# Nanobody substitutions against an SMI1/KNR4 family protein

The target, an SMI1/KNR4 family protein from Eubacteriales: MTIQDLQTRLFELDIPHYYYNICGSGDDEEQRICLMNENGKWVVYYSEDGDRMEVSEYADESQACEDCLSRLSN

The starting nanobody: QVQLAETGGGLVQPGGARTLSCAASESISNANLSGWYRQAPGKPRELVAEILNPRLRKYGDSLKGRFTISRDNAANTVNLQMNNLAPEDTALYYCNAFYRLDGVLLEYWGQGTQVTVSS

In silico complex, binder last:
Amino acid sequence: MTIQDLQTRLFELDIPHYYYNICGSGDDEEQRICLMNENGKWVVYYSEDGDRMEVSEYADESQACEDCLSRLSN
Amino acid sequence: QVQLAETGGGLVQPGGARTLSCAASESISNANLSGWYRQAPGKPRELVAEILNPRLRKYGDSLKGRFTISRDNAANTVNLQMNNLAPEDTALYYCNAFYRLDGVLLEYWGQGTQVTVSS
């Protein structure tokens, strides 16, 4: 699963865009499920009050995308 | 057609607590976004809380911490726990939910339940 596949899946599931931030600016990070690439590492987390919560890191884009989808669809 | 029915309203003393319940005629586990709104006399309807899933919730301004939204899949309800109620919380409270039926995402509303906090 690529990031584009993830975005297509979220659109098909009618997940409101304000519940996530996929490789976007940090300004739209608060109270969202975030997926970021940081120095070649994929990071999935929930942001609240400027803190990263439930942080998971992946070398593999596909596993990061699947984690992100799981958090948003479950 | 999906029907939503709110219960739990009534008269409450200041500082009191109350749980509103929204019963759905279709399984709430199949709903997309669902939530609670309120409208006080002379004011526009405003968001109280919405829930996408058990871990992702959003609240209206200054309501986080006092109000908690949840889904109860076994009871087939969307619930709003309200704590430390004040007269400014007096309003008609509505639930809504979005269902995908026949490939279309449709929004459904209940008729509302009145919560009145004595002054």

The site spans the target's helical Leu13, Tyr18, Tyr19 and Leu72, loop residues Asp14 to Pro16, and strand residues Gln31, Tyr46 and Glu48. The nanobody meets it mainly through CDR2, flanked by CDR1, CDR3 and framework Lys64. Numbering is sequential along each chain and follows no antibody scheme.

All structures and binding effects here are computed, so experiments might show something different.

## Glutamine in place of Asn53, tyrosine in place of Arg55

In CDR2, Asn53 hydrogen-bonds to the backbone of target Arg71 and rests against target Asn74, while Arg55 forms a salt bridge with target Glu54. According to the prediction, these substitutions make the binder far worse at holding the target. No reliable pose emerges. Losing the charge pair may matter, but the two effects cannot be separated.

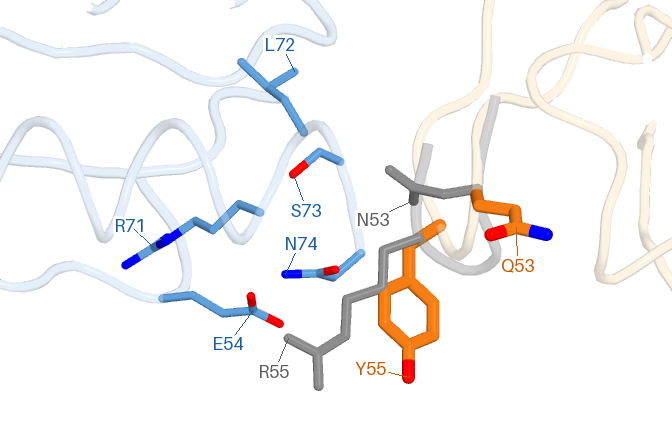
Gln53 and Tyr55 near target Glu54, Arg71 and Asn74, with old side chains gray, new ones orange and target residues blue. Only one of the repeated predictions is pictured each time, with dashes for its possible hydrogen bonds; a bond that most other predictions lack is treated as absent in the text.

## Tyrosine in place of Leu33, aspartate in place of Leu56

Both leucines touch target Tyr19, and Leu56 also reaches the target's Ile33, Tyr46 and Leu72. The pair of substitutions is predicted to be strongly unfavorable for binding. The complex has no dependable arrangement. Burying a carboxylate among hydrophobic side chains is probably costly, though the bulkier tyrosine may contribute.

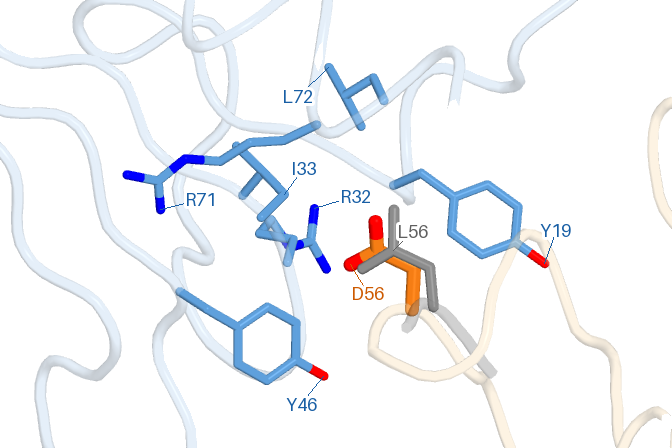
Aspartate in place of Leu56, with target Tyr19, Ile33, Tyr46 and Leu72.

## Asparagine in place of Leu33, tyrosine in place of Leu52

Leu33 in CDR1 lies against target Tyr19, and Leu52 in CDR2 covers the target's Ile15, Pro16 and Tyr19. Should these substitutions be adopted, the target is expected to be held more tightly, so this becomes the working design.

Tyr52 keeps the leucine's contacts and adds a hydrogen bond to the backbone of target Leu13, while Asn33 only grazes target Pro16 and Tyr18. Binder Lys58 and Tyr59 make new contacts with target Gln31, although Asn53 loses its earlier partners. A ring that both packs and hydrogen-bonds plausibly helps, but neither substitution can take sole credit.

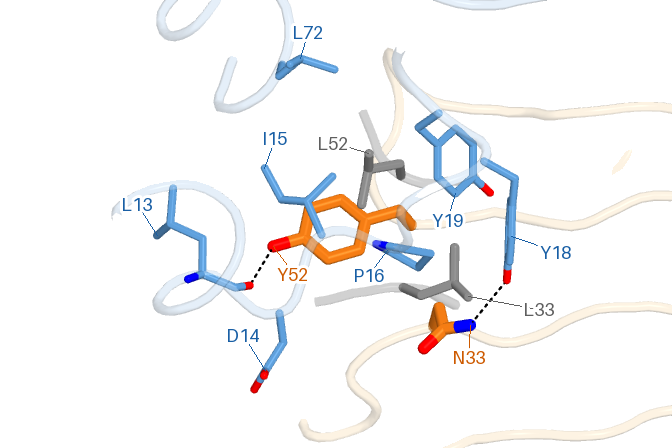
Tyr52 and Asn33 beside target Leu13, Ile15, Pro16, Tyr18 and Tyr19.

## Histidine in place of Asn32

Asn32 in CDR1 hydrogen-bonds to the backbone of target Asp14. With histidine here, the variant is predicted to bind much worse. It cannot be placed with confidence, perhaps because the larger ring cannot reproduce the small amide's bonding geometry.

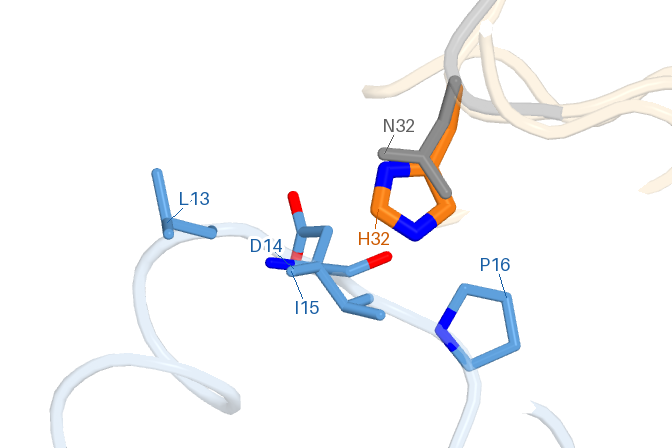
Histidine in place of Asn32, laid onto the earlier pose near target Leu13 and Asp14.

## Histidine in place of Asn32, arginine in place of Lys58

Asn32 bonds to the target's Asp14 backbone. Lys58 bonds to the backbones of target Tyr18 and Glu30 and lies along target Tyr18, Tyr19 and Gln31, close to the like charge of target Arg32. Consider the two substitutions together, which sharply worsen predicted binding. The pose is again uncertain. Histidine alone does that much, so we learn little about arginine.

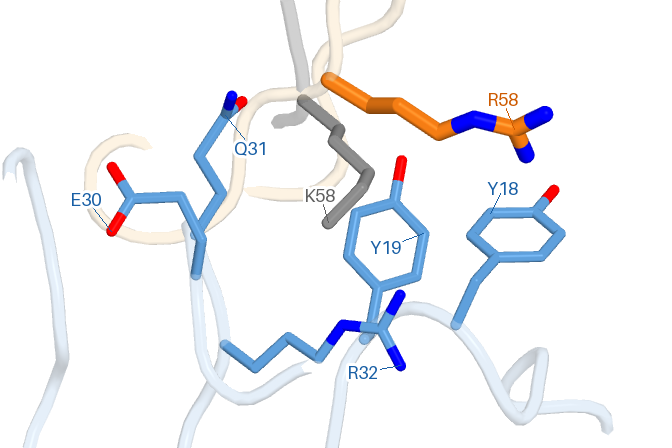
Arginine in place of Lys58, with target Tyr18, Tyr19, Glu30, Gln31 and Arg32.

## Serine in place of Tyr52, lysine in place of Tyr59

Tyr52 spans the target from Leu13 to Tyr19, and Tyr59 makes a backbone hydrogen bond to target Gln31. Against the target, these substitutions make for a far worse binder in the model. No convincing complex forms. Serine is presumably too small to cover the ring's patch, but the lysine could equally be responsible.

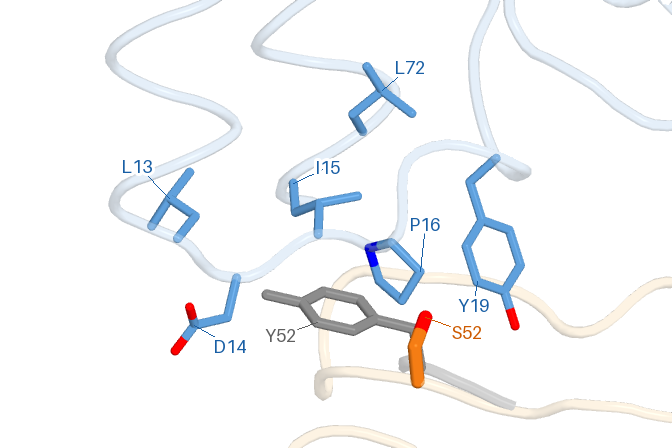
Serine in place of Tyr52, laid onto the earlier pose by target Leu13, Ile15, Pro16 and Tyr19.

## Tyrosine in place of Arg55, tryptophan in place of Lys58

Arg55 now rests on target Asn74, while Lys58 bonds to the target backbone at Tyr18 and Glu30. The prediction has this variant holding the target far less well. Its position is unresolved. An indole probably cannot replace lysine's slender chain and terminal amine, though Tyr55 may also hurt.

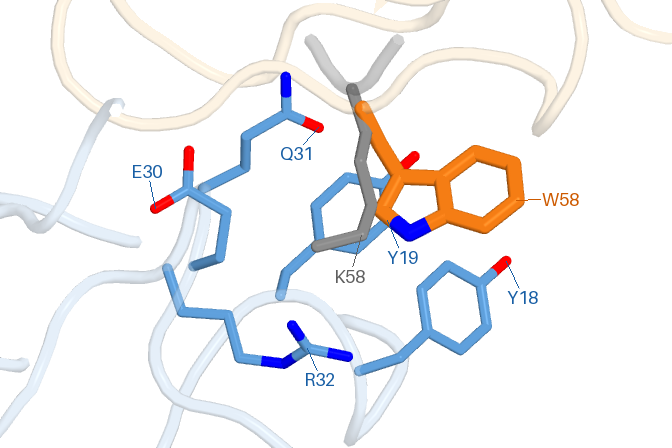
Tryptophan in place of Lys58, with target Tyr18, Tyr19, Glu30 and Gln31.

## Leucine in place of Asn33, lysine in place of Arg57

Both old residues are peripheral: Asn33 brushes target Pro16 and Tyr18, and Arg57 brushes target Tyr19 and Gln31. The combination is computed to be highly unfavorable for binding.

Leu33 regains target Tyr19, which Lys57 only skims. Binder Glu50 loses its backbone bond to that tyrosine, and Lys58 trades its bond to target Glu30 for one to Gln31, losing its packing there. CDR2 may sit less well, but these modest shifts hardly explain so large a drop.

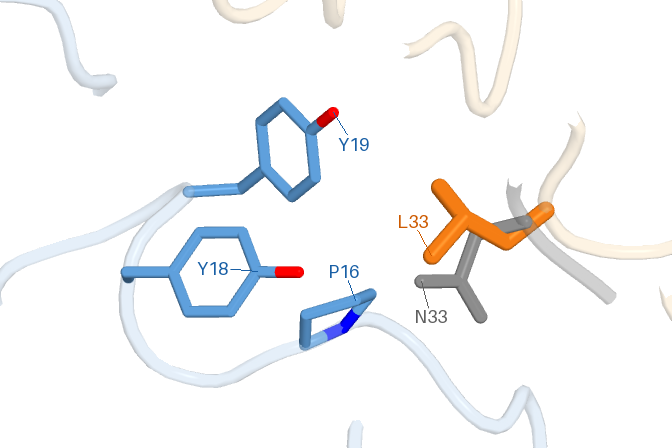
Leucine in place of Asn33, beside target Pro16, Tyr18 and Tyr19.

## Arginine in place of Lys58

Here the only residue changed is the lysine that bridges the backbones of target Tyr18 and Glu30. Should arginine be adopted, the target is expected to be held much more weakly. Arg58 still lies against the target's two tyrosines but loses both hydrogen bonds and the Gln31 contact. The charge is unchanged, which suggests that a compact amine fits where a broad guanidinium does not.

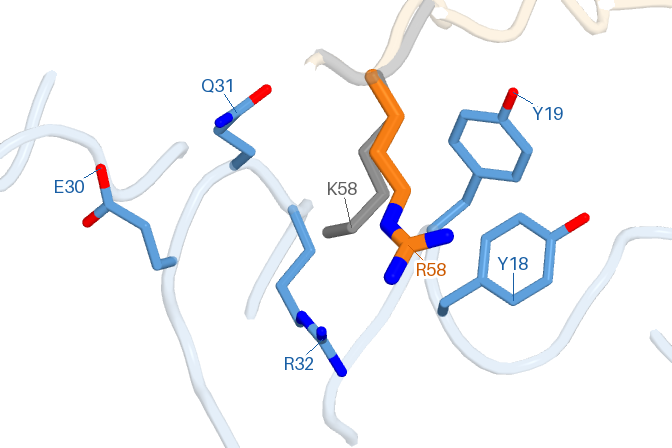
Arginine in place of Lys58, among target Tyr18, Tyr19, Glu30, Gln31 and Arg32.

## Leucine in place of Asn33, valine in place of Glu50

Asn33 sits lightly by target Pro16 and Tyr18, while Glu50 in CDR2 touches and hydrogen-bonds to target Tyr18 and Tyr19. This variant's predicted binding is far worse. There is no trustworthy pose. Two nonpolar side chains may leave the tyrosine hydroxyls without partners, though neither substitution is isolated.

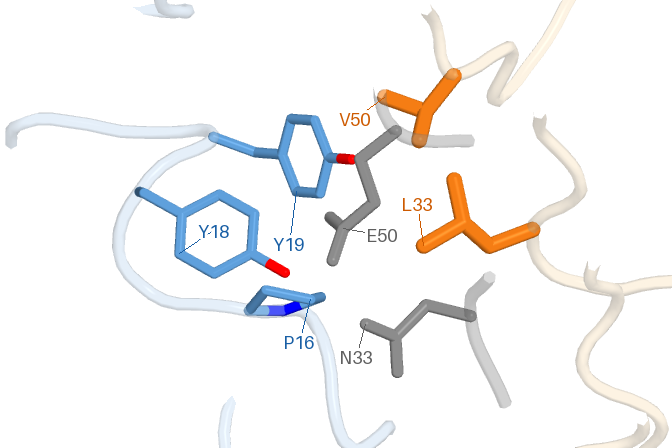
Val50 and Leu33 next to target Pro16, Tyr18 and Tyr19.

## Lysine in place of Tyr59

Tyr59 meets target Gln31 through a backbone hydrogen bond. Consider lysine here, which greatly worsens modelled binding. No pose can be assigned with confidence. Lysine has the same backbone, so the contacts do not explain this; the ring may support the end of CDR2. This substitution could by itself account for the earlier result with Ser52.

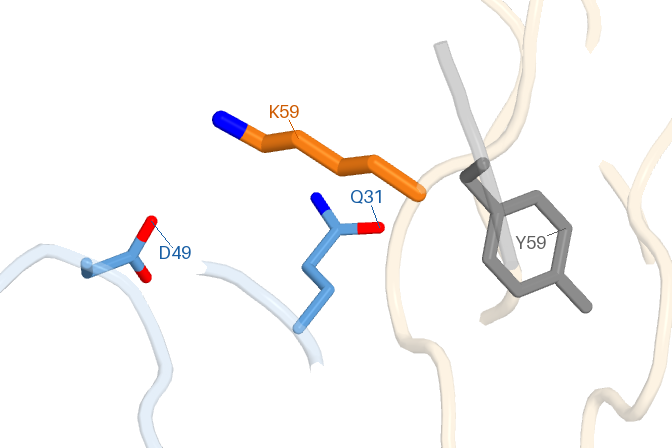
Lysine in place of Tyr59, with target Gln31 and Asp49.

## Asparagine in place of Tyr52, serine in place of Tyr59

These tyrosines hydrogen-bond to target Leu13 and Gln31 respectively, and Tyr52 also covers target Ile15, Pro16 and Tyr19. Against the target, the smaller residues make for a much poorer predicted binder. The placement is unreliable. Polarity alone seems not to replace the rings, although either loss might be decisive.

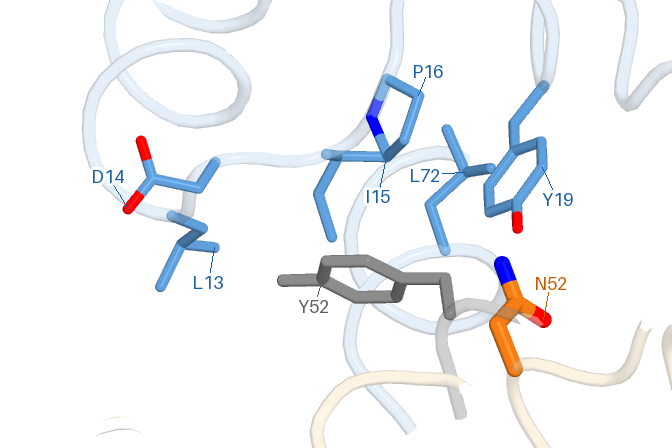
Asparagine in place of Tyr52, near target Leu13, Ile15, Pro16 and Tyr19.

## Proline in place of Tyr52

Tyr52 lies across target Ile15, Pro16 and Tyr19 and bonds to the Leu13 backbone. According to the prediction, proline makes the binder far worse at holding the target. No clear binding mode remains. Proline lacks the reach and the hydroxyl, and it may also distort CDR2.

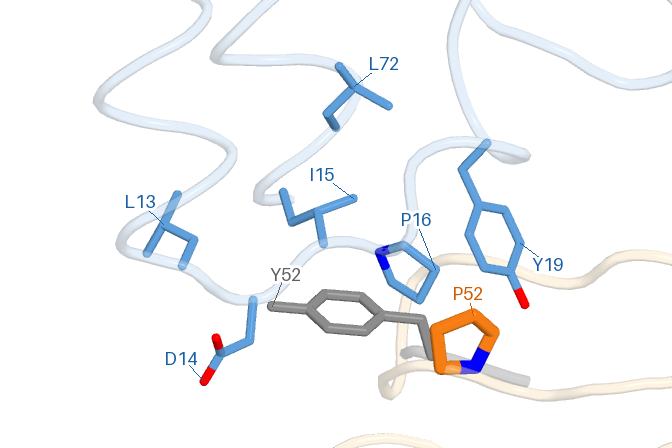
Proline in place of Tyr52, laid onto the earlier pose near target Leu13, Ile15, Pro16 and Tyr19.

## Tryptophan in place of Tyr52

This exchanges the ring that reaches target Leu13 for a larger one. The substitution is predicted to be very unfavorable for binding.

Trp52 keeps the packing and adds target Asn74, but bonds to the backbone of target Leu72 instead of Leu13. Binder Asn53 loses its own bond to Leu72, and Glu50 and Lys64 lose bonds to target Tyr19 and Tyr46. Arg55 and Leu56 regain target Glu54 and Ile33, evidently without compensating. The extra bulk probably shifts the interface.

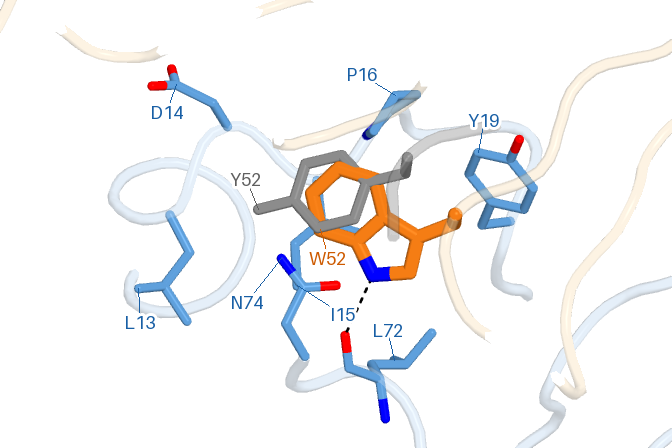
Tryptophan in place of Tyr52, with target Leu13, Ile15, Pro16, Tyr19, Leu72 and Asn74.

## Threonine in place of Glu50

Glu50 presses against target Tyr18 and Tyr19 and hydrogen-bonds to both. Should threonine be adopted, the target is expected to be held more tightly, and this becomes the working design.

Thr50 still touches Tyr18 and bonds to Tyr19. Binder Asn33 now packs against and bonds to Tyr19, and Ile51 adds a backbone bond to it, although Tyr52 loses target Pro16. A short, neutral side chain probably lets its neighbours close in and avoids burying a charge. Threonine resembles valine in shape, but the valine variant also carries Leu33, so the hydroxyl's importance remains uncertain.

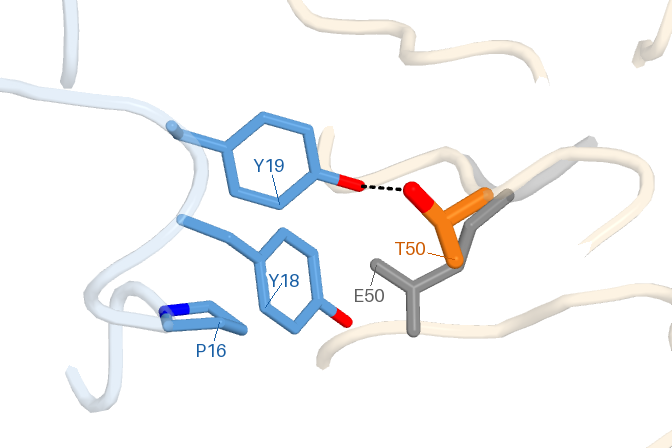
Threonine in place of Glu50, beside target Pro16, Tyr18 and Tyr19.

## Tyrosine in place of Asn32, methionine in place of Asn53

Asn32 now bonds to the backbones of target Leu13 and Asp14, and Asn53 to that of target Leu72. The variant is predicted to bind the target much worse. It yields no credible pose. Both amides give way to larger side chains, which probably forfeits these bonds, but the blame cannot be divided.

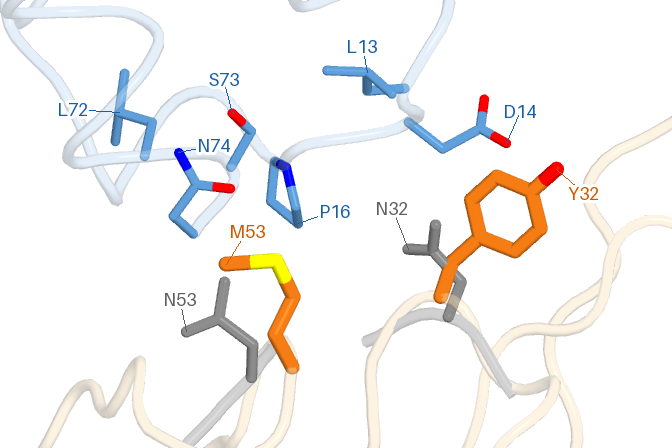
Tyr32 and Met53 laid onto the earlier pose, with target Leu13, Asp14, Leu72 and Asn74.

## What the target wants

The best design carries Asn33, Thr50 and Tyr52. It is predicted to bind far better than the starting nanobody, with a confidently modelled interface.

Its sequence: QVQLAETGGGLVQPGGARTLSCAASESISNANNSGWYRQAPGKPRELVATIYNPRLRKYGDSLKGRFTISRDNAANTVNLQMNNLAPEDTALYYCNAFYRLDGVLLEYWGQGTQVTVSS

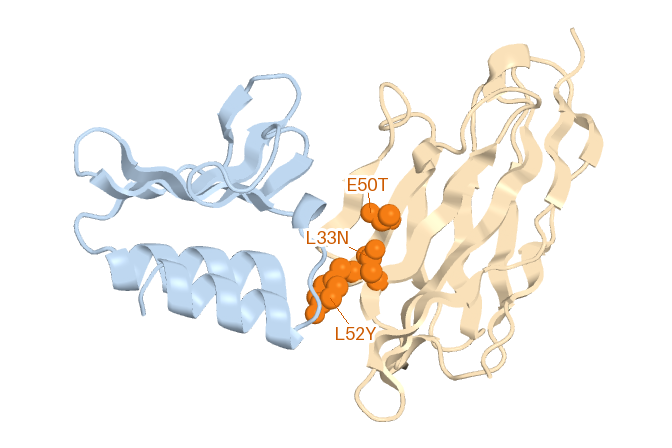
The final complex, with the target pale blue, the binder pale orange and side chains that differ from the start as orange spheres.

The predictions favor surrounding target Tyr18 and Tyr19 with small, neutral polar side chains at binder positions 33 and 50, backed by tyrosine at 52 and a hydrophobic Leu56. They also favor precise partners for the target's exposed backbone: Asn32 for Leu13 and Asp14, Tyr52 for Leu13, and Lys58 for Tyr18 and Glu30. Tyr59 is worth keeping, for less clear reasons. Binder Arg100 and Lys64 pair with target Asp14 and Glu48, though neither is varied here.

The clearest things to avoid, by these predictions, are histidine at 32, proline or tryptophan at 52, arginine at 58 and lysine at 59. Aspartate at 56, a return to leucine at 33 and changes at 53 and 55 also look risky, but that evidence comes only from paired substitutions.